Side-chain replacements in an antibody Fv against aldoketomutase

Target, aldoketomutase: MLQFLHTRIRVSDLERTIAFYEKLGFELTKRMISPQGNQLAYVGIPGSKHLLELCWSADYDVQVPEDLMHTAIGVDDIMAACADLEAQGIEIWPENWKSALPAVPEGKSKIAFVTDPDGYEVELIENH

Starting Fv, numbered sequentially along each chain: VH: QITLKESGPTLVKPTQTLTLTCTVSGFSLRIANVHWIRQPPGKALEWLGVIKFPGKKKYNAAFMSRLTITKDNSKNQVVLTMNNMDPVDTATYYCARSRVQRRYLNYWGQGTLVTVSS VL: DIQMTQSPSSLSASVGDRVTITCKASQDIGMKVAWYQQKPGKAPKLLIYDTYFSYTGVPDRFSGSGYGTDFTFTISSLQPEDIATYFCQQLKSYPSTFGQGTKLEIK

The two are predicted to dock like this:
């Protein structure tokens, strides 16, 4: 039996990234130092088993090209989620989300994107 | 509210160095890119360069030999330095911002006219 | 560097007219174009980004289309307040070059 346990991403400032994912509803579950001396923090959503492993070291130059990768989280009310995140200083894509999301046809998924402090994108998908 | 404002001298003599400061408010320079653009009177917009959120810079090759862009995240300031000014550099200078991973300029400063003459 | 060739350089039209402005890129830029409106003495304002997407608060009469090298900006029904110069910008790579502009006047 296989389990999908975590995905590692390189970050330029561990505490800043933890704070960002906490705004999205993630919780810090564990910290450790790897055998190679990397500082690690694990963040996850309550009820989901898979974690993001945030990895920092002083000598690593974090570069995140446009459209390299993104993660996705499900939200029950995307309008409320986007409004809450915007109130906390997180910018929402598309720019006109307040008009664009309500105009999405019934039966189609409502989606938005946010960007973390290093340039990693997170997709918000409204749950059915 | 997100704002950008250019400040600095409005008159510069030929051969002098121009220094302009863009002061930002309502966002952190750690999560945005700041660009410099100029517009000679009655002419097209000309992209000069950008300082990206982690501090990396890109310059237009036409200006690269005399252009420097720096920032101080704690002071909310981005500084443009352009050496060896010439009357053809007379223009309105704008700072503008783009989002992380984006190049479109969603917020602009009001601009400052810099005249280069003896 | 990617060149953006904008046409026409100036345009005169009546209120209610459909107005079309084009930009051609010197190489394939996918959908990576933005359109700006600049009124006299003011900074440009973003209207459209990534060819199709409206910026916040932009009226529905403004739209964009295209892909690759040929891009079109349209005002479906011209209004008096639309008097301005319009610029395209490529978003594919630095330097993020602008078109020469189109000065729009109302008859």

All structures and outcomes described here were computed rather than measured, and remain unverified predictions.

1. The first candidate changed VH glutamine 101 to valine in CDR-H3 and VL tyrosine 49 to isoleucine in the framework. It ranked far worse than the starting design, which remained the template. The glutamine had hydrogen-bonded to the target backbone at Val64 and Gly119, while the tyrosine had rested against target Trp93 and Glu95 and bonded to the latter's backbone. The candidate could not be placed reliably on the target. Neither new side chain can form hydrogen bonds, so either replacement could have been responsible.

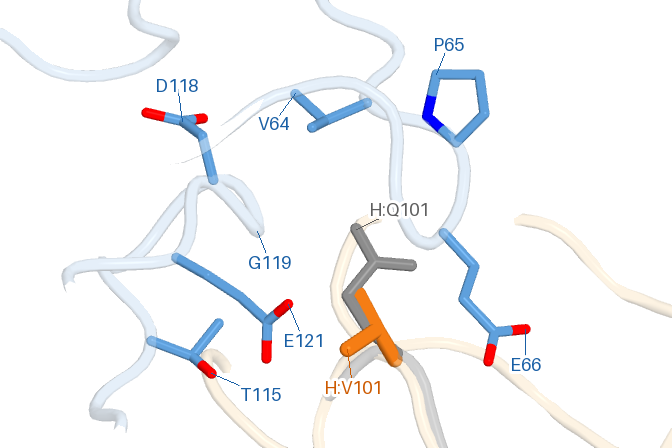
VH glutamine 101 (gray) to valine (orange), overlaid on the template's pose, with target residues including Val64, Glu66 and Gly119 in blue. Dashes in these pictures mark polar contacts in a single prediction; the text follows the consensus of the predictions, so the two can differ.

2. VL tyrosine 49 to tryptophan, made alone, had a strongly negative predicted effect. No dependable pose emerged. Although tryptophan is also aromatic, it is bulkier and lacks the hydroxyl, which suggested that the site beside target Trp93 and Glu95 depended on tyrosine's particular shape and hydrogen bonding.

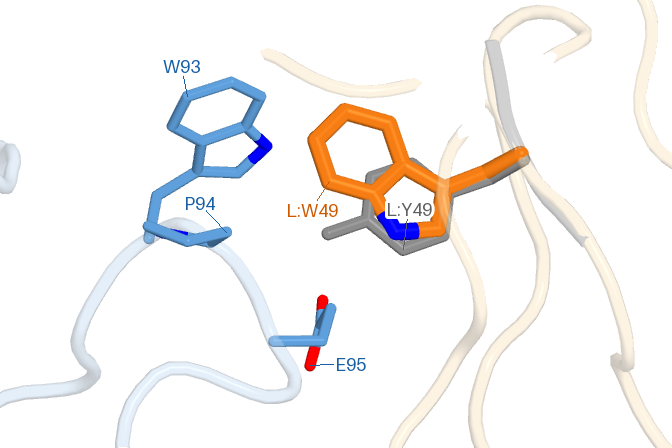
VL tyrosine 49 to tryptophan, overlaid on the template's pose beside target Trp93, Pro94 and Glu95.

3. Changing VH arginine 99 to proline in CDR-H3 gave a candidate that ranked far worse. The arginine had formed salt bridges with target Glu91 and Glu95, lain against Glu91 and Trp93, and hydrogen-bonded to the backbone of Glu91 and Ile92. With proline, the binding geometry became uncertain. Proline offers neither a charge nor a hydrogen-bond donor, and its ring may also have distorted the loop.

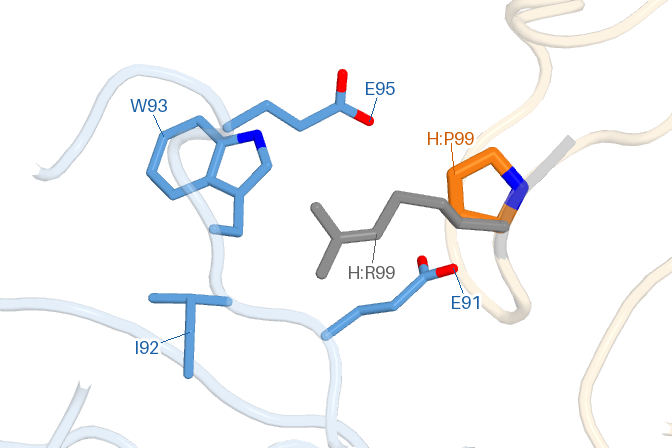
VH arginine 99 to proline, with target Glu91, Ile92, Trp93 and Glu95.

4. For VL threonine 56 to tyrosine, in CDR-L2, the predicted effect was large and negative. The threonine had hydrogen-bonded to the backbone of target Glu95, and the candidate lacked a trustworthy pose. Tyrosine holds its hydroxyl much farther out, so it plausibly could not make the same close approach.

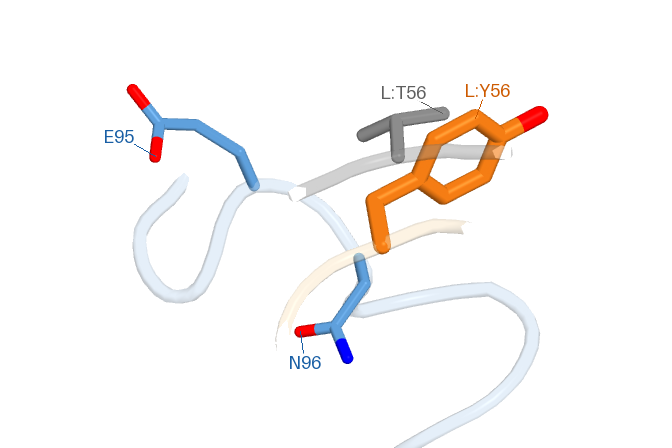
VL threonine 56 to tyrosine, with target Glu95 and Asn96.

5. With VH valine 100 to isoleucine in CDR-H3, the candidate ranked better and became the template. Both side chains sat against target Thr115. Isoleucine keeps valine's branched, nonpolar character and adds a carbon, so it probably filled the same space more completely.

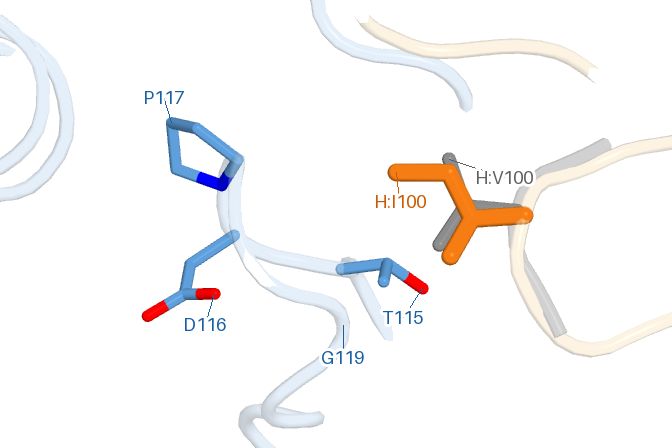
VH valine 100 to isoleucine, with target Thr115, Asp116, Pro117 and Gly119.

6. VL tyrosine 55 to phenylalanine, in CDR-L2, had a strongly positive predicted effect and was carried forward. The ring lay against target Glu95 before and after, so the contacts did not explain the gain. One possibility was that the tyrosine hydroxyl had been partly shielded from water without a good hydrogen-bond partner, a cost phenylalanine would avoid.

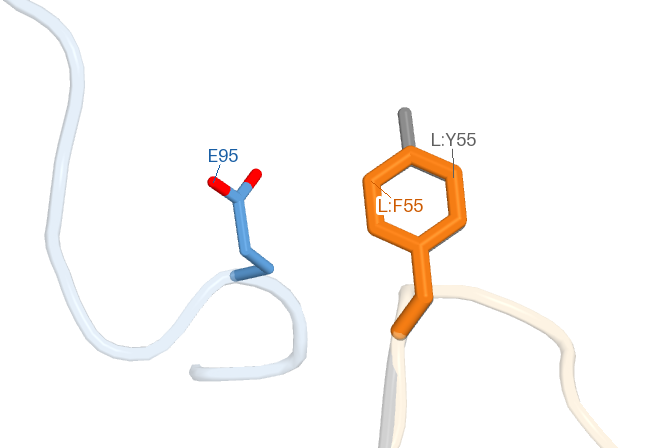
VL tyrosine 55 to phenylalanine, beside target Glu95.

7. The candidate carrying VH glutamine 101 to arginine ranked far worse. In the current template, this glutamine hydrogen-bonded to the target backbone at Val64, Glu66 and Gly119 and nestled against Gly119. Arginine left the complex without a convincing pose. A positive charge might seem suited to such an acidic neighbourhood, but the site appeared to need a shorter, neutral amide fitted to the backbone.

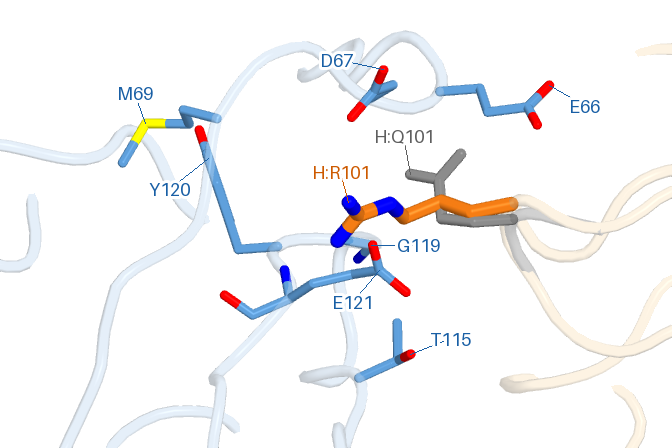
VH glutamine 101 to arginine, overlaid on the template's pose near target Glu66, Thr115, Gly119 and Glu121.

8. VH isoleucine 31 to glycine in CDR-H1 was paired with VH asparagine 106 to aspartate in CDR-H3, and the predicted effect was strongly negative. The isoleucine had only grazed target Gly89 and Glu91, whereas the asparagine had hydrogen-bonded to target Glu95. The candidate's placement was unreliable. Aspartate would put a negative charge beside that glutamate, a likely penalty, although glycine could also have loosened its own loop.

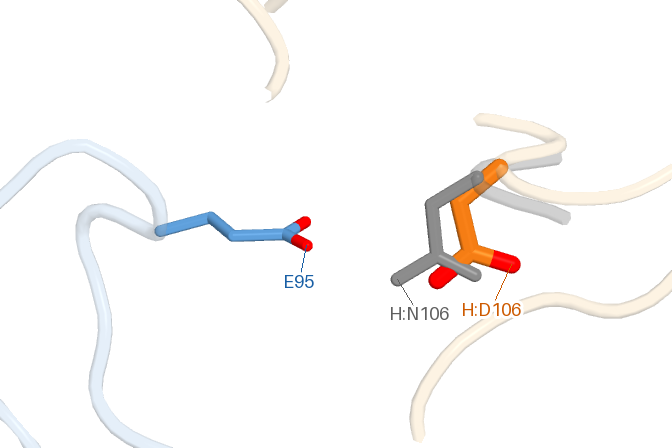
VH asparagine 106 to aspartate, beside target Glu95.

9. Combining VH lysine 56 to glycine in CDR-H2 with VH glutamine 101 to arginine produced a candidate that ranked far worse. The lysine had made only glancing contact with target Asp61 and Gln63, and again no credible pose was found. The arginine replacement had been heavily penalized alone and could account for this result, leaving the glycine's effect unknown.

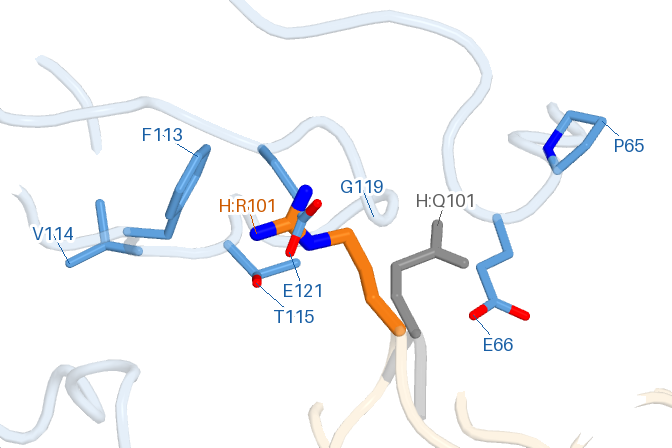
VH glutamine 101 to arginine, overlaid on the template's pose among target Glu66, Phe113, Thr115, Gly119 and Glu121.

10. The predicted effect of VH arginine 99 to phenylalanine was strongly negative. In the template, the arginine still bonded to the backbone of target Glu91 and Ile92, leaned on Glu91 and Trp93, and formed a salt bridge with Glu95. Phenylalanine could in principle pack against tryptophan, yet the pose was uncertain. Together with the proline result, this suggested that arginine's charge and hydrogen bonds mattered beyond its bulk.

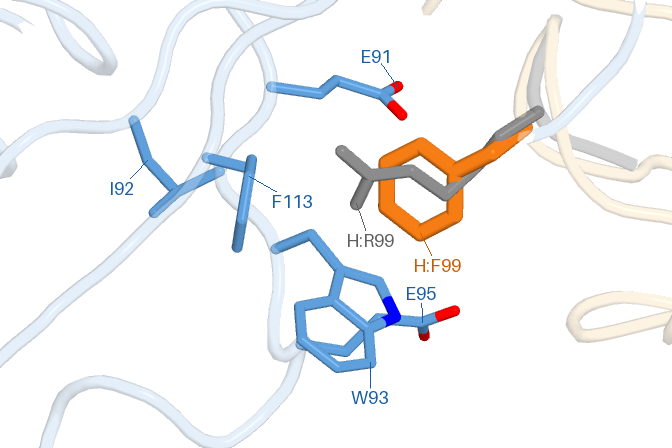
VH arginine 99 to phenylalanine, with target Glu91, Ile92, Trp93, Glu95 and Phe113.

11. A candidate with VH isoleucine 31 to aspartate in CDR-H1 and VH lysine 58 to asparagine in CDR-H2 ranked better, and both replacements entered the template. Where isoleucine had merely brushed the surface, aspartate formed a salt bridge with target Arg16. Neighbouring VH Arg30 also came to rest against Arg16, while VH Arg102 lost its salt bridge to target Glu121. VH position 58 made no lasting contact in either form. The new charge pair was therefore the likelier source of the gain, though neither replacement was tested alone.

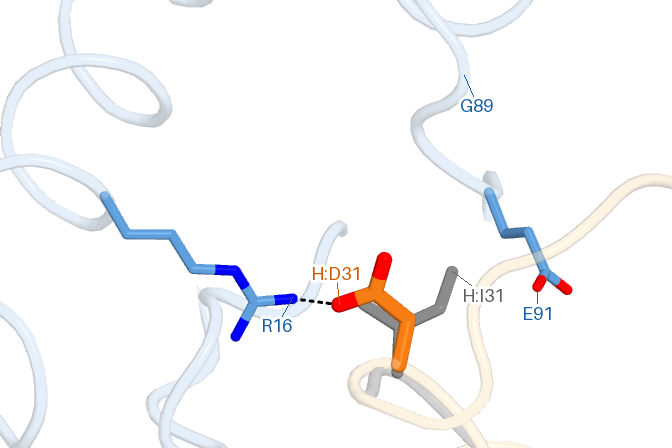
VH isoleucine 31 to aspartate, with target Arg16, Gly89 and Glu91.

12. After VH tyrosine 104 was changed to serine in CDR-H3, the design ranked far worse. Tyrosine had both packed against and hydrogen-bonded to target Glu95, but serine made no consistent contact, presumably being too short. VH Arg99 also lost its salt bridge to target Glu95, VH Arg102 its packing against target Trp93, and VL Ser54 its backbone hydrogen bond to target Asn96. A restored bridge from VH Arg102 to target Glu121 and a new hydrogen bond from VL Tyr49 to target Trp93 did not compensate. The ring seemed to support the contacts around it.

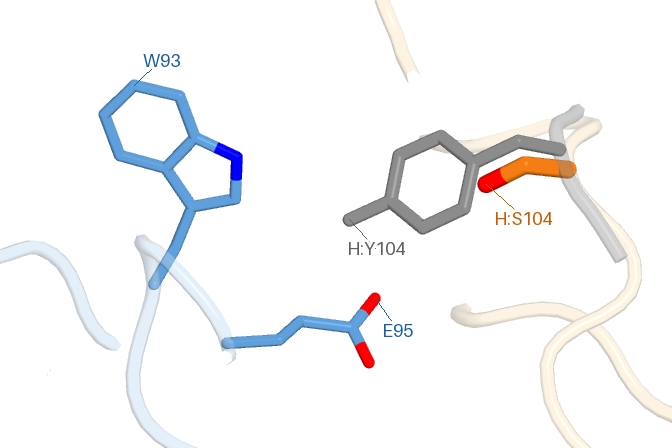
VH tyrosine 104 to serine, with target Trp93 and Glu95.

13. VH arginine 30 to lysine in CDR-H1, together with VH phenylalanine 53 to lysine in CDR-H2, had a large negative predicted effect. VH Lys30 kept the packing against target Arg16 without the former close approach of like charges, and VH Lys53 traded packing against target Asp118 for a salt bridge. VH Arg102 regained its bridge to target Glu121, but VH Ile100 no longer packed against target Thr115. The lost packing may have outweighed the better charge pairing, since exposed salt bridges often contribute little. Neither replacement could be blamed individually.

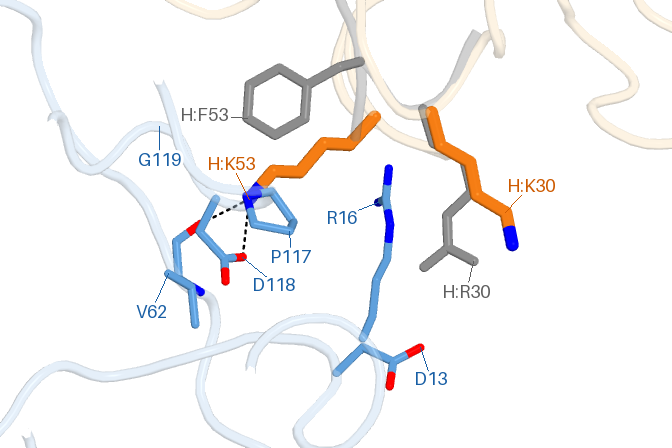
VH phenylalanine 53 to lysine and VH arginine 30 to lysine, with target Asp13, Arg16, Pro117 and Asp118.

14. Changing VH isoleucine 100 to valine and VH glutamine 101 to alanine gave a candidate that ranked far worse, so the template stood. Valine still lay against target Thr115, but alanine lost the hydrogen bonds to the backbone of target Val64 and Gly119 and only skimmed Glu66, Thr115 and Gly119. Gaining a backbone hydrogen bond between VH Arg30 and target Arg16, and the bridge from VH Arg102 to target Glu121, was not enough. Both replacements probably contributed, as valine had already ranked below isoleucine.

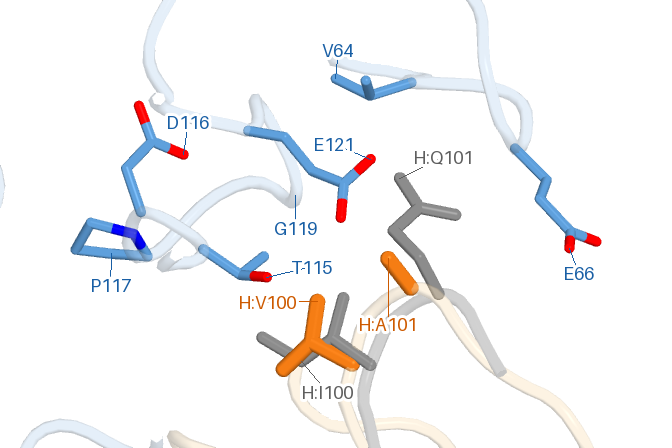
VH glutamine 101 to alanine and VH isoleucine 100 to valine, with target Val64, Glu66, Thr115 and Gly119.

The best design overall was candidate 11, which carried VH Asp31, Asn58 and Ile100 and VL Phe55. It ranked far better than the start, and its interface was predicted with confidence.

Its sequence was: VH: QITLKESGPTLVKPTQTLTLTCTVSGFSLRDANVHWIRQPPGKALEWLGVIKFPGKKNYNAAFMSRLTITKDNSKNQVVLTMNNMDPVDTATYYCARSRIQRRYLNYWGQGTLVTVSS VL: DIQMTQSPSSLSASVGDRVTITCKASQDIGMKVAWYQQKPGKAPKLLIYDTYFSFTGVPDRFSGSGYGTDFTFTISSLQPEDIATYFCQQLKSYPSTFGQGTKLEIK

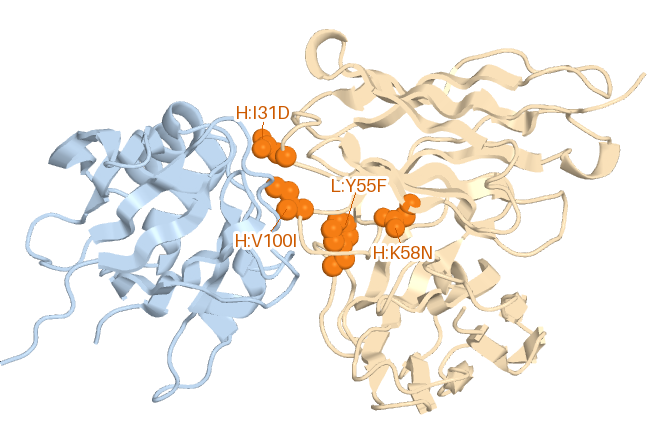
The whole final complex, with the target pale blue, the binder pale orange and the side chains that differ from the start as orange spheres.

The predictions favored a binder that surrounded the target loop from Glu91 to Asn96 with positive charge, rings and hydrogen-bond donors. That meant arginine at VH 99, tyrosine at VH 104 and VL 49, phenylalanine at VL 55, a small polar threonine at VL 56 and probably a neutral amide at VH 106. Near target Thr115 and Gly119, they favored isoleucine at VH 100 for packing and glutamine at VH 101 for reaching the backbone. Paired replacements gave less direct support for aspartate at VH 31, facing target Arg16, and a ring at VH 53, against target Asp118. Salt bridges from VH Arg97 to target Glu91, and from VH Arg103 and VL Lys32 to target Glu66, were present but untested.

The predictions disfavored enlarging VL 49 or 56, shortening VH 104, and giving up VH Arg99 or Gln101. They also cautioned against trading close packing or backbone hydrogen bonds for extra positive charge, even on this largely acidic surface.